Q: How does an antibody grip a site that mixes exposed hydrophobic side chains with charges of both signs? The target is the circadian clock protein KaiB from Flavobacteriaceae.

Target: MDDSSDGSSTTKHKFMLFVSGMSVKSGHAIENLRKICDQYLKDAYELEIIDISRDTEQAAIHQIVAIPTLIKTNPAPRRIILGDLSDKEKVLRILNIRE

Starting Fv: VH: EVQLVQSGAEVKKPGESLKISCKGSGYTFTDYPIGWVRQMPGKGLEWMGIIFLFIDMTRYSPSFQGQVTISADKSITTAYLQWSSLKASDTAMYYCARFTFSPGFDYWGQGTLVTVSS VL: DIVMTQTPLSSPVTLGQPASISCRSSQSLVDDNGYEWLSWLQQRPGQPPRLLIYDASNRFSGVPDRFSGSGAGTDFTLKISRVEAEDVGVYYCMQNLEYPFTFGGGTKVEIK

The two are predicted to dock like this:
């Protein structure tokens, strides 16, 4: 039976997506991530977009060596995905998001 | 339905300032960049620049960098194109359009005709 | 900057006959994942542009199936299988592979 009351979902996914100057590849990553999150997480996620051309400190803290880079910081475990997130099935598997 | 509604036609003199607007509705305004496109009389389309509302970043075509300012007021779902000092060569139709990398510029405003003459 | 070159400049066409518009880019429009970042826009007289085709070959929502896009790399084609009176206007190709985004010079389709 469907139980989808908004108050019953307790896990909020938290993402950091590192981009550089809104390059085309970075824009693809944002669009792909939003499609996945809107479809499978609805309102149960937070996304912080970090532009390393304007904030190099966050890149150093998280040891970012490639752009774009997605980090899932919650729920545990932490997961990292490089690239534009175009392979939806791979993204779902790595982030452990059920279909 | 997605709509972009632009401010009305303008007749200005060289040296005057101008700010034209593009109001988005029917979608989450901050999720989609807004681009500006110039069409000089009898000519083709020229990309002027784009504002990425979700990260507050603007990119300009090199041809327009320093010539115009692209901005937005998210509270009223409106993007702007602004000149500090108009020239006769700014006479053109100006379009705003909503952007995604795929499928591109999917919805367009109706255009704002700007005429700059002595 | 990627230069987009359209031919012909003008395409007078008899109603009900096909039209074909060419767009050539100065460099490949294929990204690292194999996707092509080319779109086609239609501008009817007195109207704003409207999106017809994106990613080289995909019809945008609401676009009649007489419009089709094809091509790869640097050479792209928009075809109208049976030209109707409402198809009169100027057609532009555009690339969004890299900044600045650039348009072709346009091809005017008109009824002869």

A: It has to cover the greasy surface without burying charges unpaired. All structures and binding effects here are computed, not measured. Numbering is sequential along each chain; antibody residues are marked heavy or light, and all others are KaiB's. Each variant is built on and compared with the incumbent, the best design so far.

Q: Heavy Phe54 lies against Met22, Ile30, Arg34 and Ile49, while heavy Ser102 grazes Glu31. How do heavy p.Phe54Asp and p.Ser102Lys affect binding strength?

A: Predicted strength decreases sharply. The aspartate forms a salt bridge with Arg34, and the lysine makes backbone hydrogen bonds to Glu31 and Lys35. These may not repay the lost hydrophobic cover here.

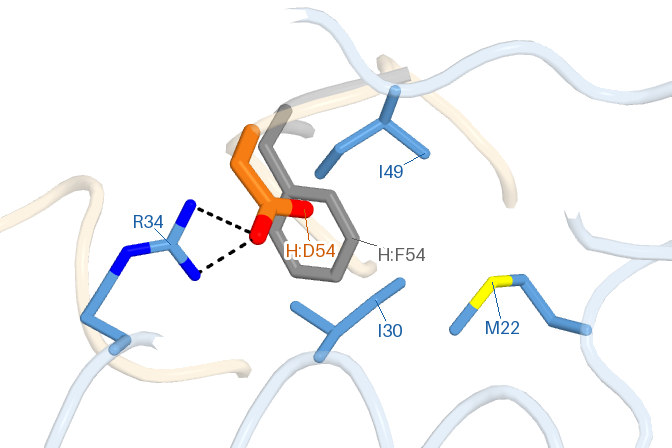
Heavy p.Phe54Asp, old side chain gray and new orange, with KaiB's Met22, Ile30, Arg34 and Ile49 in blue. Dashes in these pictures mark polar contacts in a single prediction; the text counts only contacts that most of the models share.

Q: Heavy Met57 touches Gly21, Met22 and Arg54; heavy Phe101 covers Val24, Gly27, His28 and Glu31; light Trp37 meets His28. Is the effect of heavy p.Met57Gln and p.Phe101Tyr with light p.Trp37Ser positive, negative or null?

A: Strongly negative in the prediction. No reliable binding arrangement emerges, so contacts cannot explain why.

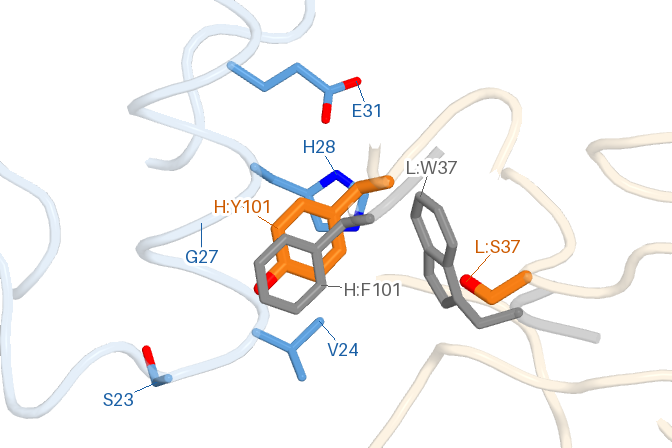
Heavy p.Phe101Tyr and light p.Trp37Ser near Val24, Gly27, His28 and Glu31.

Q: Heavy Thr100 rests on Glu31. Is heavy p.Thr100Tyr, with heavy p.Met57Gln and light p.Trp37Tyr, a gain, a loss or neutral?

A: A predicted loss. The glutamine hydrogen-bonds to Asp51 and light Tyr37 to His28, while heavy Tyr100 keeps Glu31. However, heavy Ile55 loses its backbone bond to Arg54 and light Asp32 its salt bridge with Lys25, which may outweigh the additions.

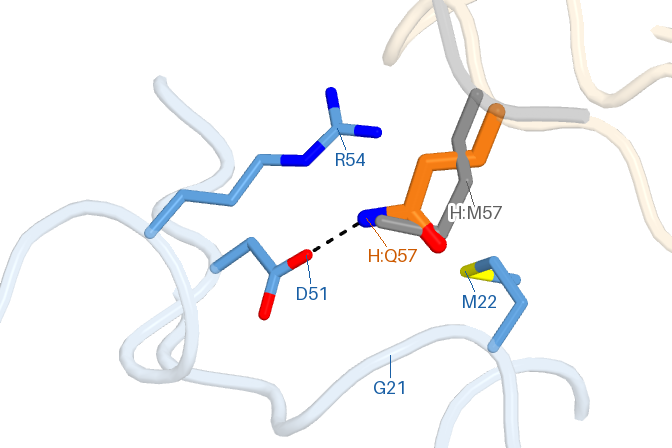
Heavy p.Met57Gln near Gly21, Met22, Asp51 and Arg54.

Q: Heavy Ile34 has no lasting target contact, and light Leu97 brushes Val24. What do heavy p.Ile34Met and p.Met57Val with light p.Leu97Thr do to affinity?

A: They raise predicted affinity, making this the incumbent. The valine touches only Met22, and the other two add no contact. A compact, branched side chain may be cheaper to immobilize than methionine, but no replacement is isolated.

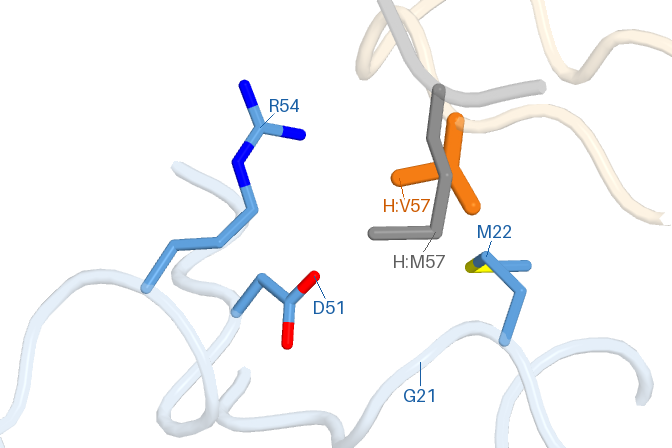
Heavy p.Met57Val near Gly21, Met22, Asp51 and Arg54.

Q: Light Tyr99 hydrogen-bonds to Met22's backbone and leans on Ser23 and Val24. Does light p.Tyr99His with heavy p.Phe54Leu and p.Phe101Arg help or hurt?

A: It hurts predicted binding badly, leaving no dependable complex. Altering three contacting aromatics together probably sacrifices too much packing.

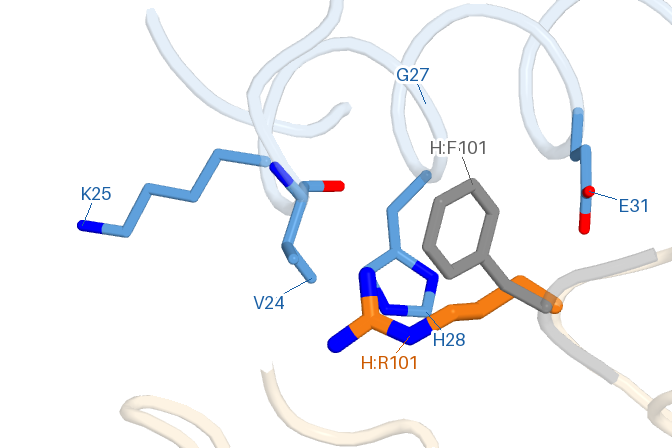
Heavy p.Phe101Arg, overlaid on the earlier pose, near Val24, Lys25, His28 and Glu31.

Q: Heavy Asp31 makes a backbone hydrogen bond to Arg34; heavy Leu53 has no steady partner on KaiB. What is the impact of heavy p.Asp31His and p.Leu53Pro?

A: Computed binding strength increases, and both are kept. The histidine lies against Arg34, which heavy Phe54 stops touching. The proline makes no lasting contact but might stiffen its loop.

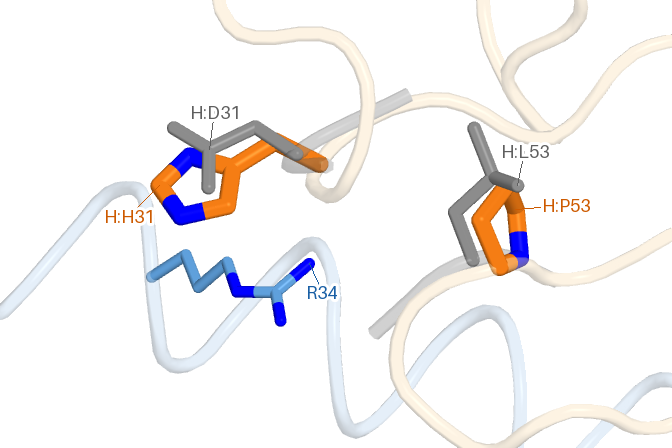
Heavy p.Asp31His and p.Leu53Pro with Arg34.

Q: Heavy His31 now meets Arg34, heavy Val57 meets Met22, and light Trp37 still meets His28. Are heavy p.His31Gly and p.Val57Leu with light p.Trp37Tyr positive, negative or null?

A: Strongly negative, as modelled. Leucine and tyrosine keep those partners, but glycine hardly reaches Arg34. Heavy Phe54 also loses Met22, and heavy Arg59 its bond to Gly21's backbone, suggesting a looser fit.

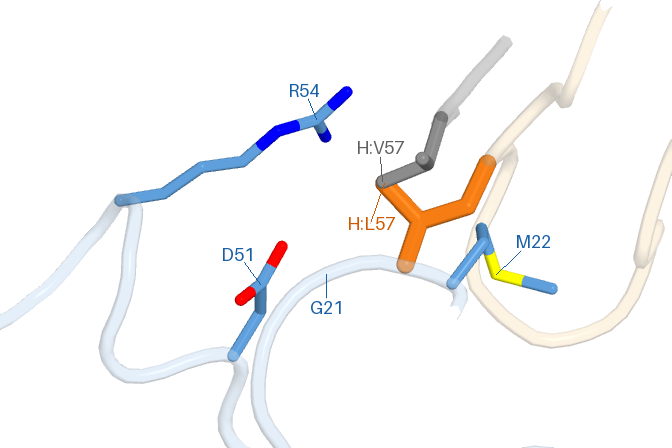
Heavy p.Val57Leu near Gly21, Met22, Asp51 and Arg54.

Q: Light Asn96 skims Val24. Is light p.Asn96Arg, with light p.Trp37Tyr at the His28 contact, a gain, a loss or neutral?

A: A computed loss. Both positions keep their contacts, while heavy Thr100 loses Glu31. The cause is unclear.

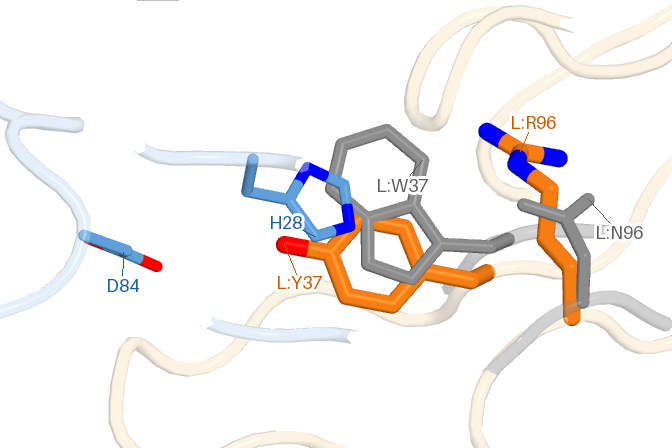
Light p.Trp37Tyr and p.Asn96Arg with His28 and Asp84.

Q: Heavy Asp56 has a backbone hydrogen bond to Arg54, and light Tyr99 bonds to Met22. What do heavy p.Asp56Glu and light p.Tyr99His do to affinity?

A: They greatly reduce predicted affinity, and the placement becomes uncertain. Histidine may be too short to replace tyrosine's hydrogen bond, though the glutamate could also contribute.

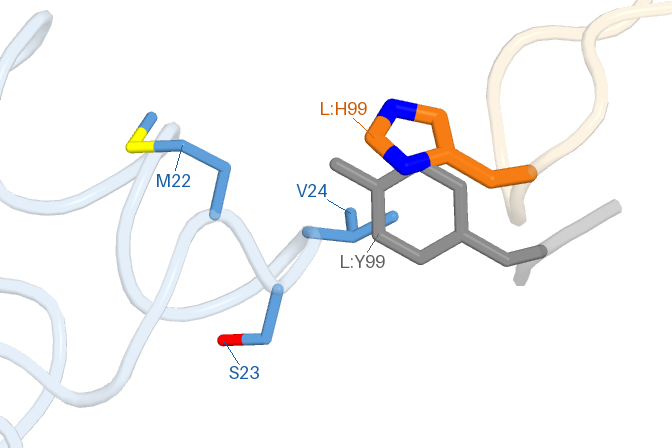
Light p.Tyr99His near Met22, Ser23 and Val24.

Q: Heavy Val57 touches Met22, and light Thr97 grazes Val24. Does reverting them, with heavy p.Val57Met and light p.Thr97Leu, help or hurt?

A: It hurts modelled binding, although methionine regains Gly21 and Arg54. Wider contact need not be better, and at least one of these positions probably contributed to the earlier gain.

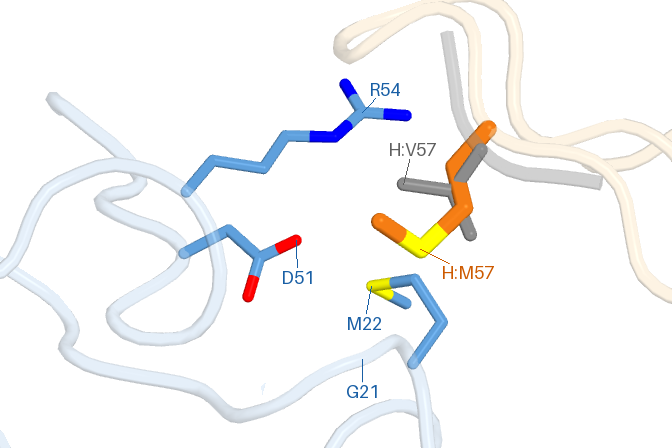
Heavy p.Val57Met near Gly21, Met22, Asp51 and Arg54.

Q: How do heavy p.His31Ser and p.Asp56Ser with light p.Thr97Ile, at positions facing Arg34, Arg54 and Val24 respectively, affect binding strength?

A: Predicted strength decreases steeply, with no trustworthy structure. Losing histidine's packing on Arg34 is one possible cause.

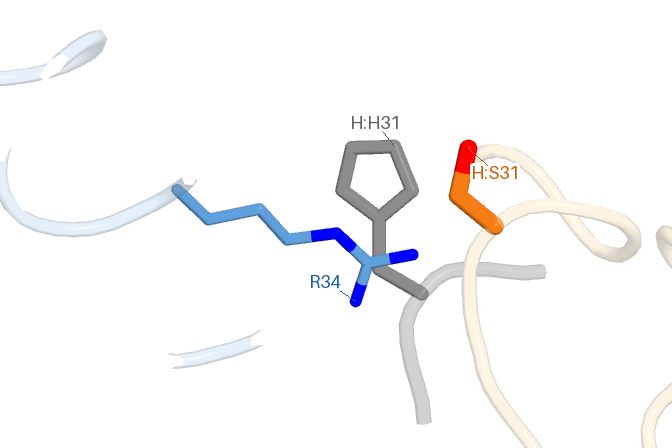
Heavy p.His31Ser beside Arg34.

Q: Heavy Ile55 touches Met22 and Ile49 and makes a backbone bond to Arg54; heavy Thr100 touches Glu31. Are heavy p.Ile55Lys and p.Thr100Leu positive, negative or null?

A: Very negative by computation, with no settled pose. Lysine plausibly puts a charge against hydrophobic surface.

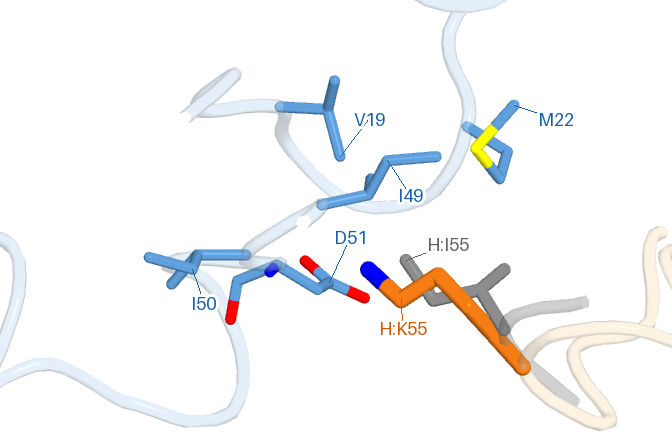
Heavy p.Ile55Lys, overlaid on the earlier pose, near Met22, Ile49 and Asp51.

Q: Light Asp32 pairs with Lys25. Is light p.Asp32Tyr a gain, a loss or neutral when joined by heavy p.His31Gln and light p.Tyr99Phe at the Arg34 and Met22 contacts?

A: An expected loss. Glutamine keeps Arg34, and light Tyr32 trades the salt bridge for packing on Lys25 and Asp84 and a hydrogen bond to Asp84. Light Phe99, lacking a hydroxyl, holds only Val24. The lost polar links may matter more than the new ones.

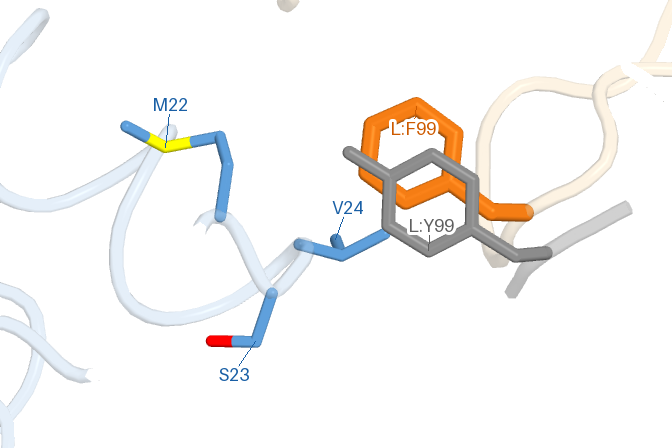
Light p.Tyr99Phe near Met22, Ser23 and Val24.

Q: Heavy Phe101 covers the helix from Val24 to Glu31 and, like heavy Ser102, makes a backbone bond to Glu31. What do heavy p.Phe101Ala, p.Ser102Phe and p.Asp56Ser do to affinity?

A: They reduce computed affinity severely, and no convincing complex forms. Alanine probably uncovers a helix face that a ring one position along cannot refill.

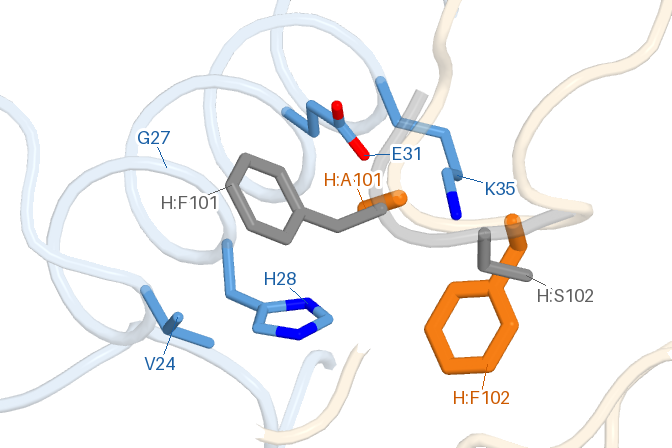
Heavy p.Phe101Ala and p.Ser102Phe, overlaid on the earlier pose, near Val24, His28, Glu31 and Lys35.

Q: Does heavy p.Ser102His, at the Glu31 contact, help or hurt alongside light p.Thr97Met and p.Tyr99Ile, both beside Val24?

A: It hurts greatly in the prediction, leaving the contacts unresolved. Isoleucine offers neither tyrosine's ring nor its hydroxyl, which may be part of the reason.

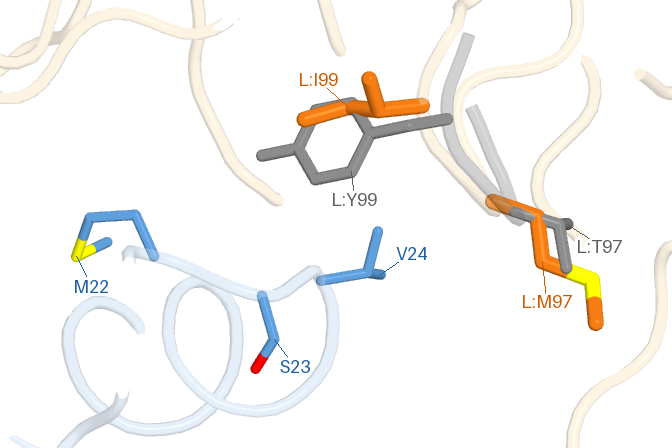
Light p.Tyr99Ile and p.Thr97Met, overlaid on the earlier pose, near Met22, Ser23 and Val24.

Q: Light Trp37 rests on His28, and light Asn96 just reaches Val24. What is the impact of light p.Trp37Arg and p.Asn96Glu?

A: Modelled binding strength falls sharply, without a reliable pose. Charged side chains may substitute poorly for a broad ring against His28.

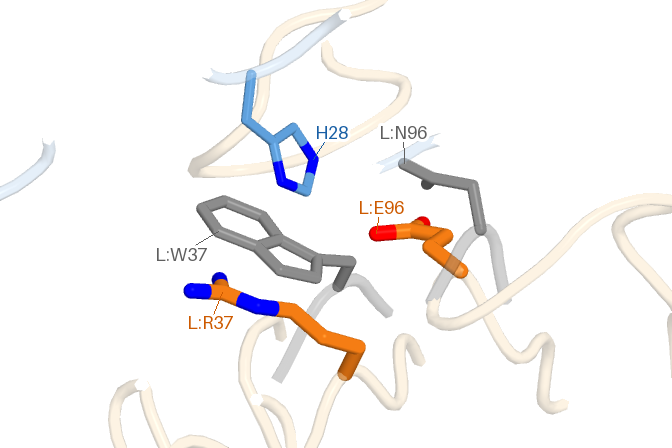
Light p.Trp37Arg and p.Asn96Glu with His28.

Q: At those same positions, are light p.Trp37Leu and p.Asn96Asp positive, negative or null?

A: Strongly negative in the prediction, again with uncertain placement. Hydrophobicity alone may not satisfy His28, or the added acid may be costly.

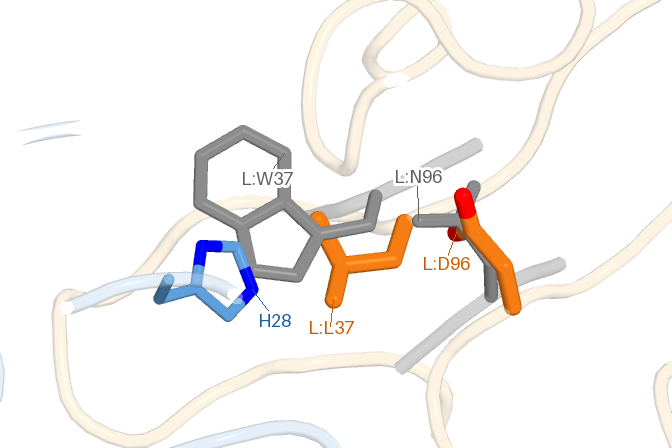
Light p.Trp37Leu and p.Asn96Asp with His28.

Q: Heavy Phe52 touches Met22; heavy Phe54 covers Met22, Ile30 and Ile49; heavy Asp56 bonds to Arg54. Are heavy p.Phe52Leu, p.Phe54Glu and p.Asp56Ser a gain, a loss or neutral?

A: A predicted gain, giving a new incumbent. Leucine reaches both Met22 and Ile30, glutamate forms a salt bridge with Arg34, and serine preserves the backbone bond. Heavy Asp54 also paired with Arg34 in a much poorer variant, so the bridge alone is no explanation. Glutamate's reach, leucine's cover of Ile30 or the other differing residues may matter.

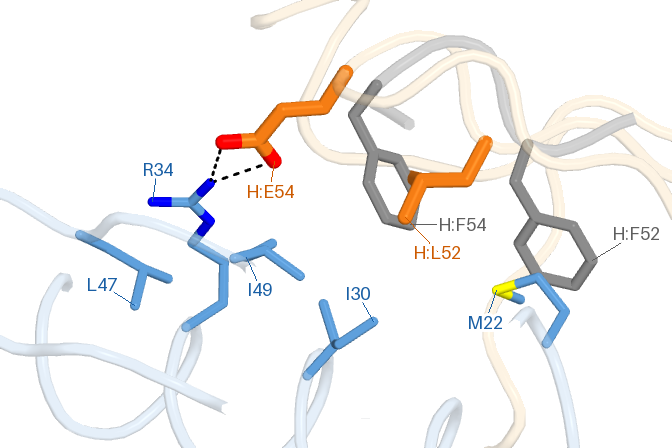
Heavy p.Phe54Glu and p.Phe52Leu near Met22, Ile30, Arg34 and Ile49.

Q: Which design is best overall?

A: This incumbent, predicted to bind far better than the start. It carries heavy His31, Met34, Leu52, Pro53, Glu54, Ser56 and Val57, plus light Thr97.

Final Fv: VH: EVQLVQSGAEVKKPGESLKISCKGSGYTFTHYPMGWVRQMPGKGLEWMGIILPEISVTRYSPSFQGQVTISADKSITTAYLQWSSLKASDTAMYYCARFTFSPGFDYWGQGTLVTVSS VL: DIVMTQTPLSSPVTLGQPASISCRSSQSLVDDNGYEWLSWLQQRPGQPPRLLIYDASNRFSGVPDRFSGSGAGTDFTLKISRVEAEDVGVYYCMQNTEYPFTFGGGTKVEIK

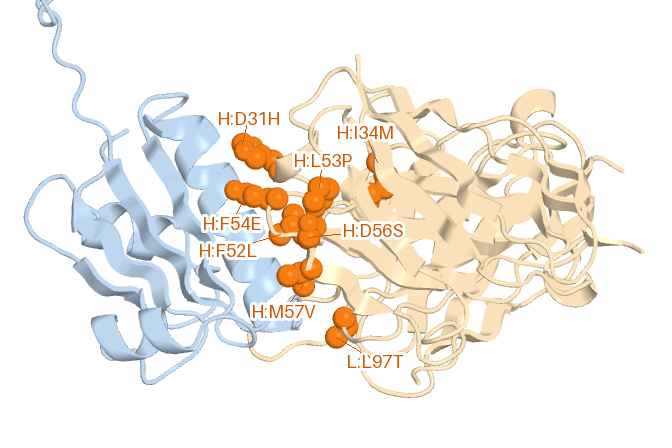
The final complex, KaiB pale blue and antibody pale orange, with side chains that differ from the start as orange spheres.

Q: What does this target want from a binder?

A: The predictions favor aromatics along the helix and its adjoining loop: heavy Phe101 over Val24, Gly27, His28 and Glu31, light Trp37 on His28, and light Tyr99 bonding to Met22's backbone. Around Met22, Ile30 and Ile49, they favor aliphatic side chains at heavy 52, 55 and 57.

Polar partners complete the interface. Heavy His31 and heavy Glu54 meet Arg34, light Asp32 pairs with Lys25, and light Asn33 bonds to Asp84 and Ser86. Small serines at heavy 56 and 102 suffice for backbone bonds to Arg54, Glu31 and Lys35.

The predictions argue against replacing those three aromatics, shrinking heavy 31 or putting lysine at heavy 55. Since every variant combines replacements, these preferences at single positions remain inferences.